# Substitutions in an antibody Fv against a DUF5615 domain-containing protein

The target is a bacterial DUF5615 domain-containing protein.

Target sequence: MRYLIDAQLPYMLAEVLKSKGYVVIYTDDLPEKDETSDTFIRQVSMRENRIVITKDSDFLDSYLLFGQPPRLLLVTTGNIKNRQLLDLFRNNIAMIDELFLVHAFIELTNNDYIVHE

Starting Fv, numbered sequentially along each chain: VH: QVQLVESGGGVVRPGRSLRLSCAASGFTFSKYLMNWVRQAPGKGLEWVAYIIGSSGTKYYRDSVKGRFTISRDDSKNTLYLQMNSLRTEDTAVYYCARKLYVKVGRTYVFAGMDVWGLGTTVTVSS VL: DIVMTQSPLSLSVTPGEPASISCRSSQSLLLDNGNNRLDWYLQKPGHSPQLLIYLASNRASGVPDRFSGSGSGTEYTLKISRVEAEDVGVYYCMQSSQDKYTFGQGTKLEIK

Folding the sequences together gives this model.
């Protein structure tokens, strides 16, 4: 699957996913870099068919209200160490990626993942 | 069967408060975006507020912002509207309404209001 | 705020004849994902509103197929192919393209 990672998440997450063979953009890699607007992120996600990975509940609101982004991975881990966050992704991303073949909204918590849709 | 039942309407003087309730049944209340819509006597429909279930994010029409508070208690399957500093122009039947949740392509979105209560009447009069 | 303008505001229709109600918005209701965020409601006399059409053209569950919606952008139409006595009431369009919703002023349909 193709992913777009919001800059509130660590850049190293993009490297972890790339090392597993996924196609990934980190928002700082976009033309506006760290000033990339949420509107632009949503537009790229639709144009390039990317799953948005974010901690920001504004993306959840936009997903629910308008279907933008079309697919969302919401991270609700709170303030955990980057190593712990990366390990959650290492342990769960293969299954999450397969689930995105038929689902559109998945939440990653401190313990597990939740398939919402 | 999906059902919404409003209560808490009444007759009050301007400047007073009322709290409306909407009891929901027959669906997973916590998943749904919920609305208050009102209708003044002999007038059209007017959207008042909504609350998103998952995030708790709230939106209001400008004329009630700062006076009205929408809230929900998912453990009680109940939607609320706290109405403070009531004015005569707030006189209306108040409806509770659920947003339809539908799949469009691969994405689920909230669309029209598919379930409505019978309404509760609020009269603000000196 | 997006202003929703309905026309006509009132119409009188012979049973069995078609009816058409128009809704115009002050801004486009078409999102980048192709969805037109426009719904149609009917309020029968003495009843709560009921959803007829969502996202411009989709019939809600239980709505007869004589009702159809069309349009995009700023102009939308509700059509009733053959009006029946049970169709009497006030029809409203509503936009949900932004964080605040607005209704049109309503169209009253009566039987001649």
């Amino acid at each position: 699957m193709r992913y777009l990672i919001d800059a509130q998440l660590p850049y190293m997450l993009a490297e972890v996913l790339k090392s597993k063979g996924y196609v990934v953009i980190y928002t700082d890699d976009l033309p506006e870099k760290d000033e990339t607007s949420d509107t632009f992120i949503r537009q790229v996600s639709m144009r390039e068919n990317r799953i948005v990975i974010t901690k920001d509940s504004d993306f959840l609101d936009s997903y629910l209200l308008f279907g933008q982004p079309p697919r969302l991975l919401l991270v609700t881990t709170g303030n955990i160490k980057n190593r712990q966050l990366l390990d959650l992704f290492r342990n769960n991303i293969a299954m999450i990626d397969e689930l995105f073949l038929v689902h559109a909204f998945i939440e990653l918590t401190n313990n597990d993942y939740i398939v919402h849709e | 069967q999906v059902q919404l039942v409003e209560s808490g309407g009444g007759v009050v003087r301007p400047g007073r408060s009322l709290r409306l309730s909407c009891a929901a049944s027959g669906f997973t209340f916590s998943k749904y975006l919920m609305n208050w819509v009102r209708q003044a006597p002999g007038k059209g429909l007017e959207w008042v507020a909504y609350i998103i279930g998952s995030s708790g994010t709230k939106y209001y029409r400008d004329s009630v912002k700062g006076r009205f508070t929408i809230s929900r208690d998912d453990s009680k399957n109940t939607l609320y509207l706290q109405m403070n500093s009531l004015r005569t122009e707030d006189t209306a039947v108040y409806y509770c309404a659920r947003k339809l949740y539908v799949k469009v392509g691969r994405t689920y979105v909230f669309a029209g209001m598919d379930v409505w209560g019978l309404g509760t009447t609020v009269t603000v009069s000196s | 705020d997006i202003v929703m303008t309905q026309s006509p505001l009132s119409l009188s229709v012979t049973p069995g004849e078609p009816a058409s109600i128009s809704c115009r918005s002050s801004q486009s209701l078409l999102l980048d994902n192709g969805n037109n965020r426009l719904d149609w409601y009917l309020q029968k006399p003495g009843h709560s509103p009921q959803l007829l059409i969502y996202l411009a053209s989709n019939r809600a569950s239980g709505v007869p197929d004589r009702f159809s919606g069309s349009g995009s952008g700023t102009e939308y139409t509700l059509k009733i192919s053959r009006v029946e006595a049970e169709d009497v009431g006030v029809y409203y369009c509503m936009q949900s393209s932004q964080d605040k919703y607005t209704f049109g002023q309503g169209t009253k349909l009566e039987i001649k």

Every structure and every effect on binding described here is a computational prediction, not a measurement.

## 1. VL D32T

VL D32, in CDR-L1, lies at the edge of contact with target Q43, M46 and Q68. Predicted affinity after D32T stands below that of the running best, here the starting design. The mutant has no reliable bound pose, so its contacts are unknown. The site may prefer a carboxylate, or may accommodate a β-branched side chain poorly.

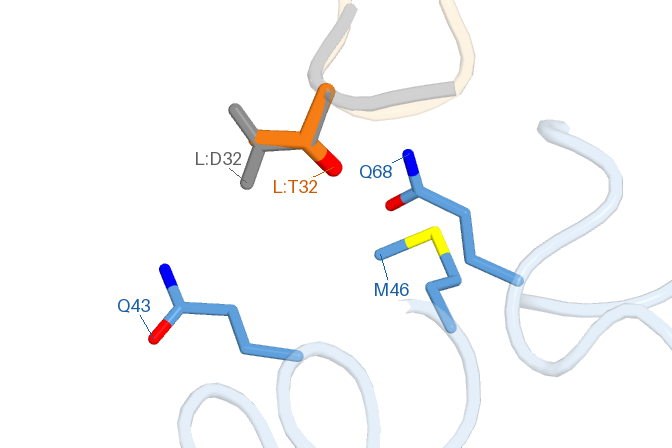
VL D32T laid onto the earlier design's pose near target Q43, M46 and Q68, with the old side chain gray, the new one orange and target residues blue. Here and below, any dashes link polar atoms that lie close in one sampled model; the text counts only contacts that most of the models share.

## 2. VH T107F

VH T107, in CDR-H3, rests against target Y63 and G67 and hydrogen-bonds to the backbone of target P70. In summary, T107F is a predicted setback. The model cannot place this mutant with confidence. A plausible reason is that a phenyl ring needs more room than is available so near the target's main chain.

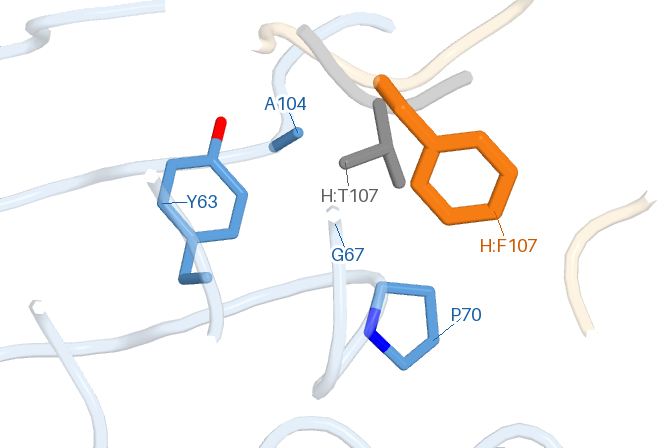
VH T107F with target Y63, G67, P70 and A104.

## 3. VH R106E

VH R106, in CDR-H3, hydrogen-bonds to the backbone of target L101 and lies near the like charge of target R71. The model says R106E weakens the interface. No dependable pose emerges. Although charge reversal could relieve repulsion, glutamate is shorter and cannot donate a hydrogen bond to a backbone carbonyl, which may matter more.

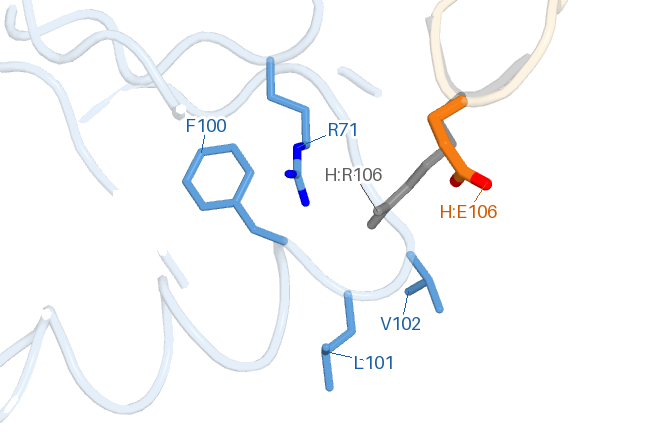
VH R106E with target R71, F100, L101 and V102.

## 4. VH S55T

VH S55, in CDR-H2, hydrogen-bonds to target D61. The S55T mutant is predicted to perform better than the running best and takes its place.

Threonine keeps the hydrogen bond and adds packing against target L60 and D61. Elsewhere, VH Y101 gains contact with target L64. The likely advantage is a methyl group that covers nearby surface while the hydroxyl continues to serve the carboxylate.

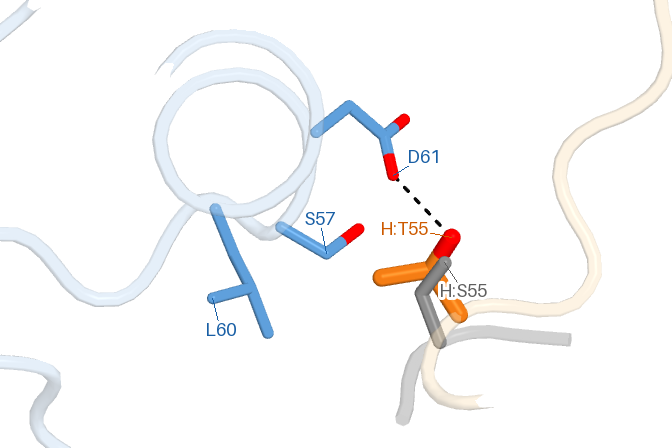
VH S55T with target S57, L60 and D61.

## 5. VL S97G

VL S97, in CDR-L3, only grazes target F66. In the prediction, S97G leaves the binder about as potent as before, and it is not carried forward. Glycine is just as marginal to that ring, while VH R106 gains a hydrogen bond to the backbone of target F100. The serine side chain appears to contribute little.

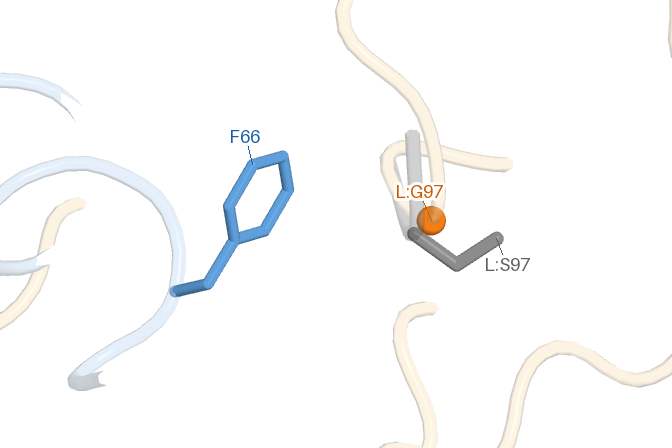
VL S97G with target F66.

## 6. VH T107I

VH T107 contacts target Y63 and G67 and hydrogen-bonds to the backbone of target P70. Computed affinity after T107I stands roughly level with that of the running best, so threonine stays.

Isoleucine preserves the packing but gives up the hydrogen bond. Taken with the phenylalanine mutant, this suggests that a compact, β-branched shape matters more here than the hydroxyl.

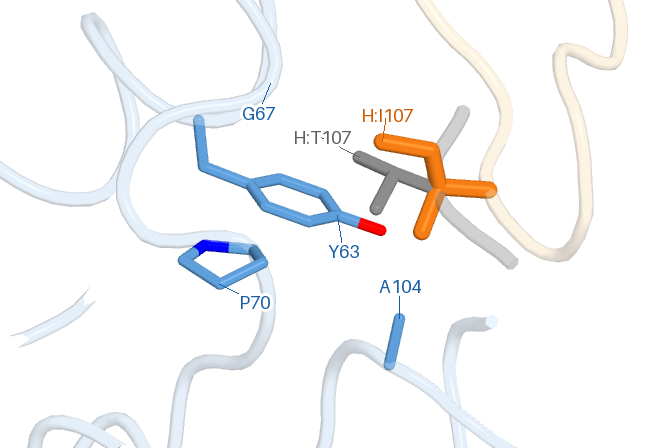
VH T107I with target Y63, G67, P70 and A104.

## 7. VL D32T

This substitution now meets a design carrying VH S55T, in which VL D32 still skims target Q43, M46 and Q68. The computed verdict on D32T is a setback. Once more there is no trustworthy pose to explain it, but the repeat suggests that the preference for aspartate is independent of the change in CDR-H2.

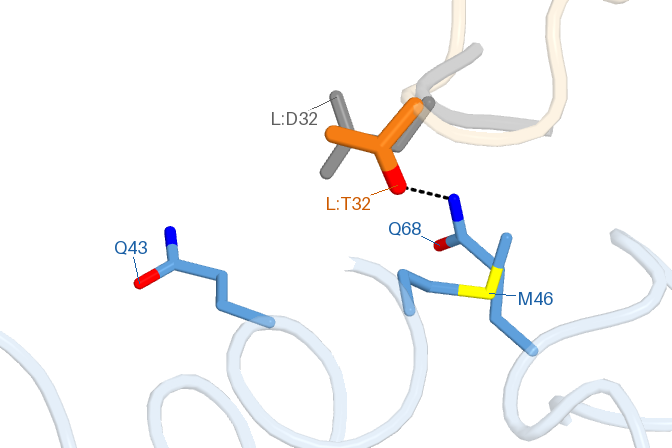
VL D32T with target Q43, M46 and Q68.

## 8. VH T55W

VH T55 sits against target L60 and D61 and hydrogen-bonds to the latter. According to the model, T55W greatly weakens the interface, and threonine is retained.

The mutant cannot be placed reliably. Tryptophan removes the hydroxyl shared by serine and threonine, and its indole probably overfills a space that welcomes one extra methyl group.

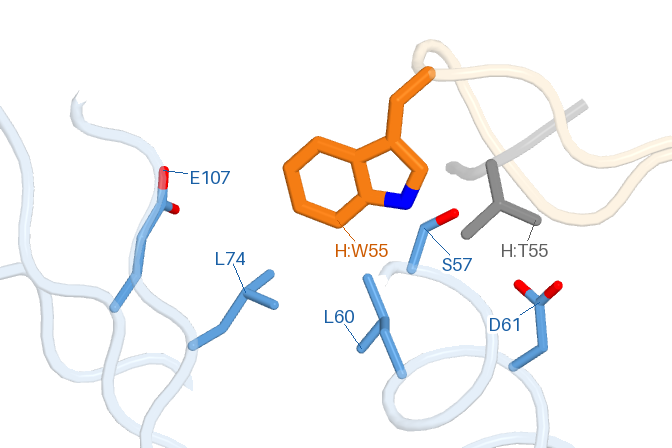
VH T55W with target S57, L60, D61, L74 and E107.

## 9. VL R37W

VL R37, in CDR-L1, hydrogen-bonds to the backbone of target L65. The R37W mutant is predicted to perform on par with the running best, which keeps its arginine. Tryptophan loses the hydrogen bond and lies against target L65 and F66 instead. Nonpolar contact across both residues may roughly repay the lost polar interaction.

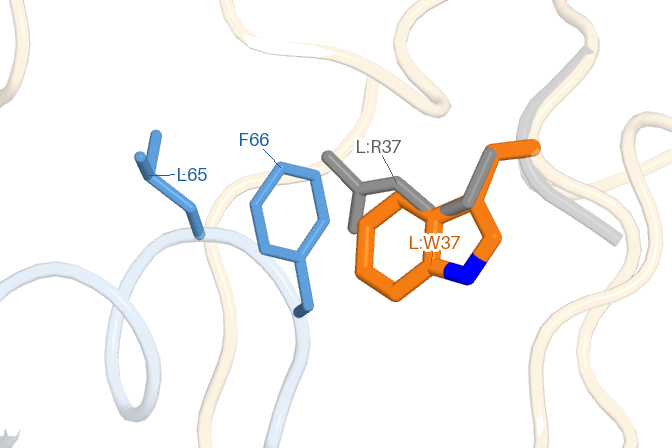
VL R37W with target L65 and F66.

## 10. VH S54L

VH S54, in CDR-H2, makes only glancing contact with target L60 and L64. S54L is predicted to render the binder more potent, and it joins VH S55T in the running best.

Leucine merely brushes target L64 and F105, and VH Y101 loses its packing against target L64, so the contacts do not readily explain the gain. A nonpolar side chain may simply suit this hydrophobic neighborhood better than a hydroxyl.

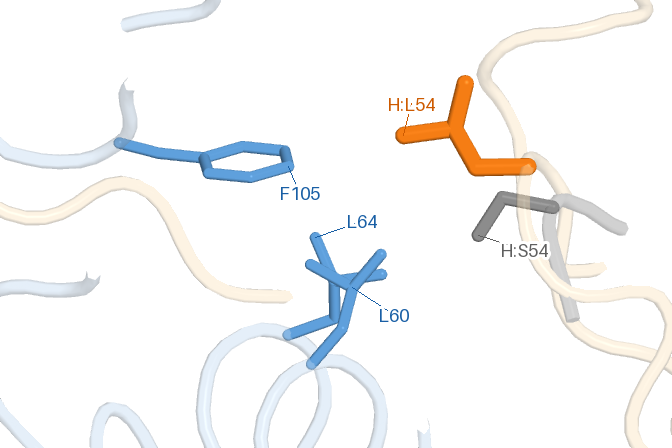
VH S54L with target L60, L64 and F105.

## 11. VL R37Y

VL R37 still supplies a hydrogen bond to the backbone of target L65. Modelled affinity after R37Y falls below that of the running best, and the substitution is set aside.

Tyrosine packs against target F66 alone. The hydrogen bonds from VH T107 to the backbone of target P70, and between the backbones of VH F110 and target L64, also disappear. Unlike tryptophan, tested before VH S54L was present, tyrosine seems to give up target L65 without adequate compensation and may unsettle CDR-H3.

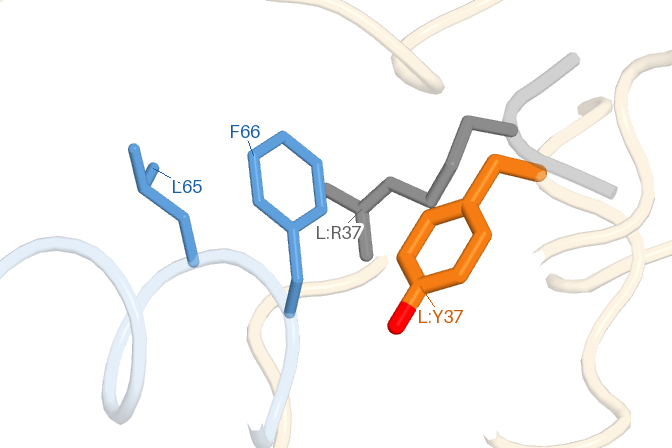
VL R37Y with target L65 and F66.

## 12. VH V109F

VH V109, in CDR-H3, is just within reach of target Y63, L64, F66 and G67. V109F amounts to a predicted improvement and is carried into the running best.

Phenylalanine settles against target L64, F66 and G67, where a helix gives way to a loop. The larger ring probably fills space that valine leaves open, turning loose proximity into close packing.

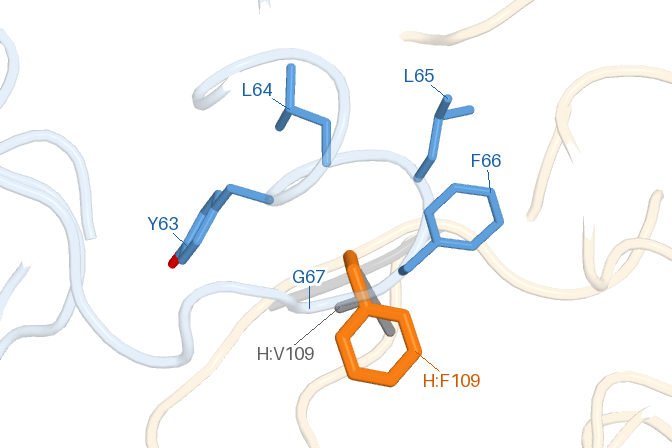
VH V109F with target Y63, L64, L65, F66 and G67.

## 13. VH Y108I

VH Y108, in CDR-H3, leans on target E117. The model says Y108I leaves the interface about as strong as before, so tyrosine remains. Isoleucine keeps that contact, and its backbone forms a hydrogen bond to target Y63. The aromatic ring appears dispensable, although the new bond could be masking a small loss.

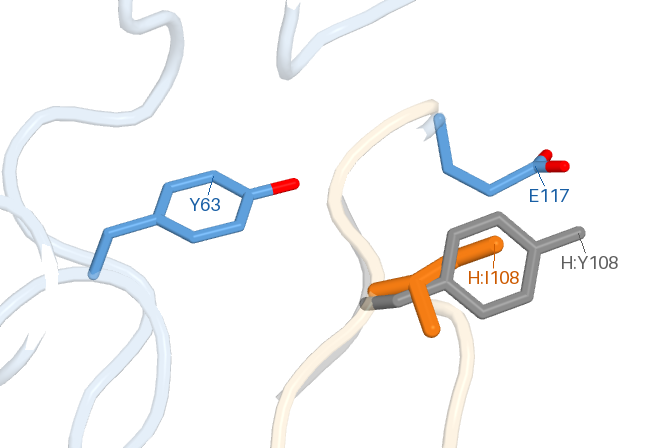
VH Y108I with target Y63 and E117.

## 14. VL L31I

VL L31, in CDR-L1, lies against target F66 and Q68. The L31I mutant is expected to perform about as well as the running best and is not adopted. Isoleucine keeps the contact with target F66 but loses target Q68, which suggests that covering the aromatic ring is the main role of this position.

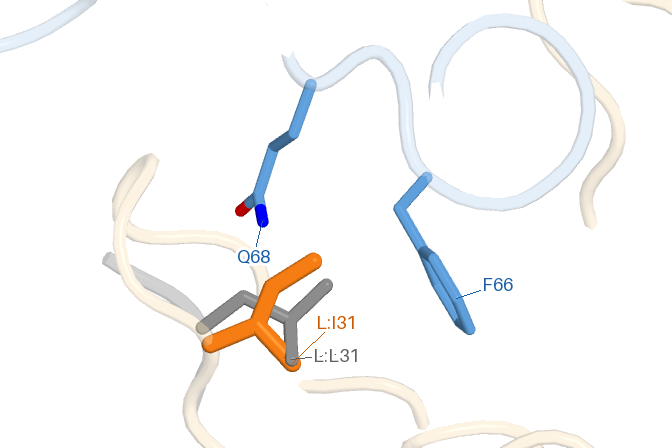
VL L31I with target F66 and Q68.

## The best design and what the target favors

The best design carries VH S54L + S55T + V109F. Its predicted binding is far better than that of the start, and its interface is modelled with moderate confidence.

Final Fv: VH: QVQLVESGGGVVRPGRSLRLSCAASGFTFSKYLMNWVRQAPGKGLEWVAYIIGLTGTKYYRDSVKGRFTISRDDSKNTLYLQMNSLRTEDTAVYYCARKLYVKVGRTYFFAGMDVWGLGTTVTVSS VL: DIVMTQSPLSLSVTPGEPASISCRSSQSLLLDNGNNRLDWYLQKPGHSPQLLIYLASNRASGVPDRFSGSGSGTEYTLKISRVEAEDVGVYYCMQSSQDKYTFGQGTKLEIK

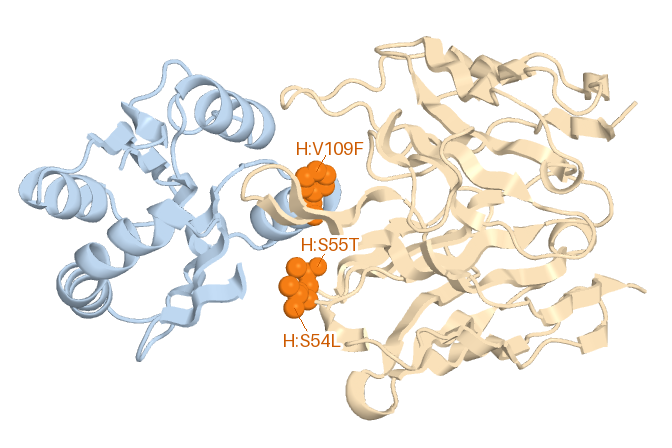
The final complex, with the target pale blue, the binder pale orange and the side chains of VH S54L + S55T + V109F as orange spheres.

The predictions favor a binder that covers the target's helix and loop from L60 to Q68, combining nonpolar packing with hydrogen bonds. In CDR-H2, small hydroxyl-bearing side chains, VH T55 and T57, engage target D61. Beside them, VH Y50 and I52 cover target L65, and VH L54 packs against target L64 in the final model. Threonine is preferred to serine at VH 55, and leucine to serine at VH 54.

In CDR-H3, the predictions favor a compact β-branched residue at VH 107 and a phenyl ring at VH 109. VH F110 holds target L64 through both packing and a backbone hydrogen bond. Arginine is preferred to glutamate at VH 106, where it reaches the backbone of target L101. VH Y101 and Y108 meet target E117, with isoleucine an acceptable alternative at VH 108.

In CDR-L1, leucine or isoleucine at VL 31 covers target F66, while VL N33 and R37 hydrogen-bond to the target's backbone. Tryptophan is tolerated at VL 37. Aspartate is favored at VL 32, which in the final model hydrogen-bonds to target Q43 and contacts target M46.

The predictions argue against tryptophan at VH 55, glutamate at VH 106, phenylalanine at VH 107, threonine at VL 32 and tyrosine at VL 37. They favor substantial extra bulk where a side chain only just reaches a hydrophobic surface, and at most a modest increase where a small residue is already in close contact.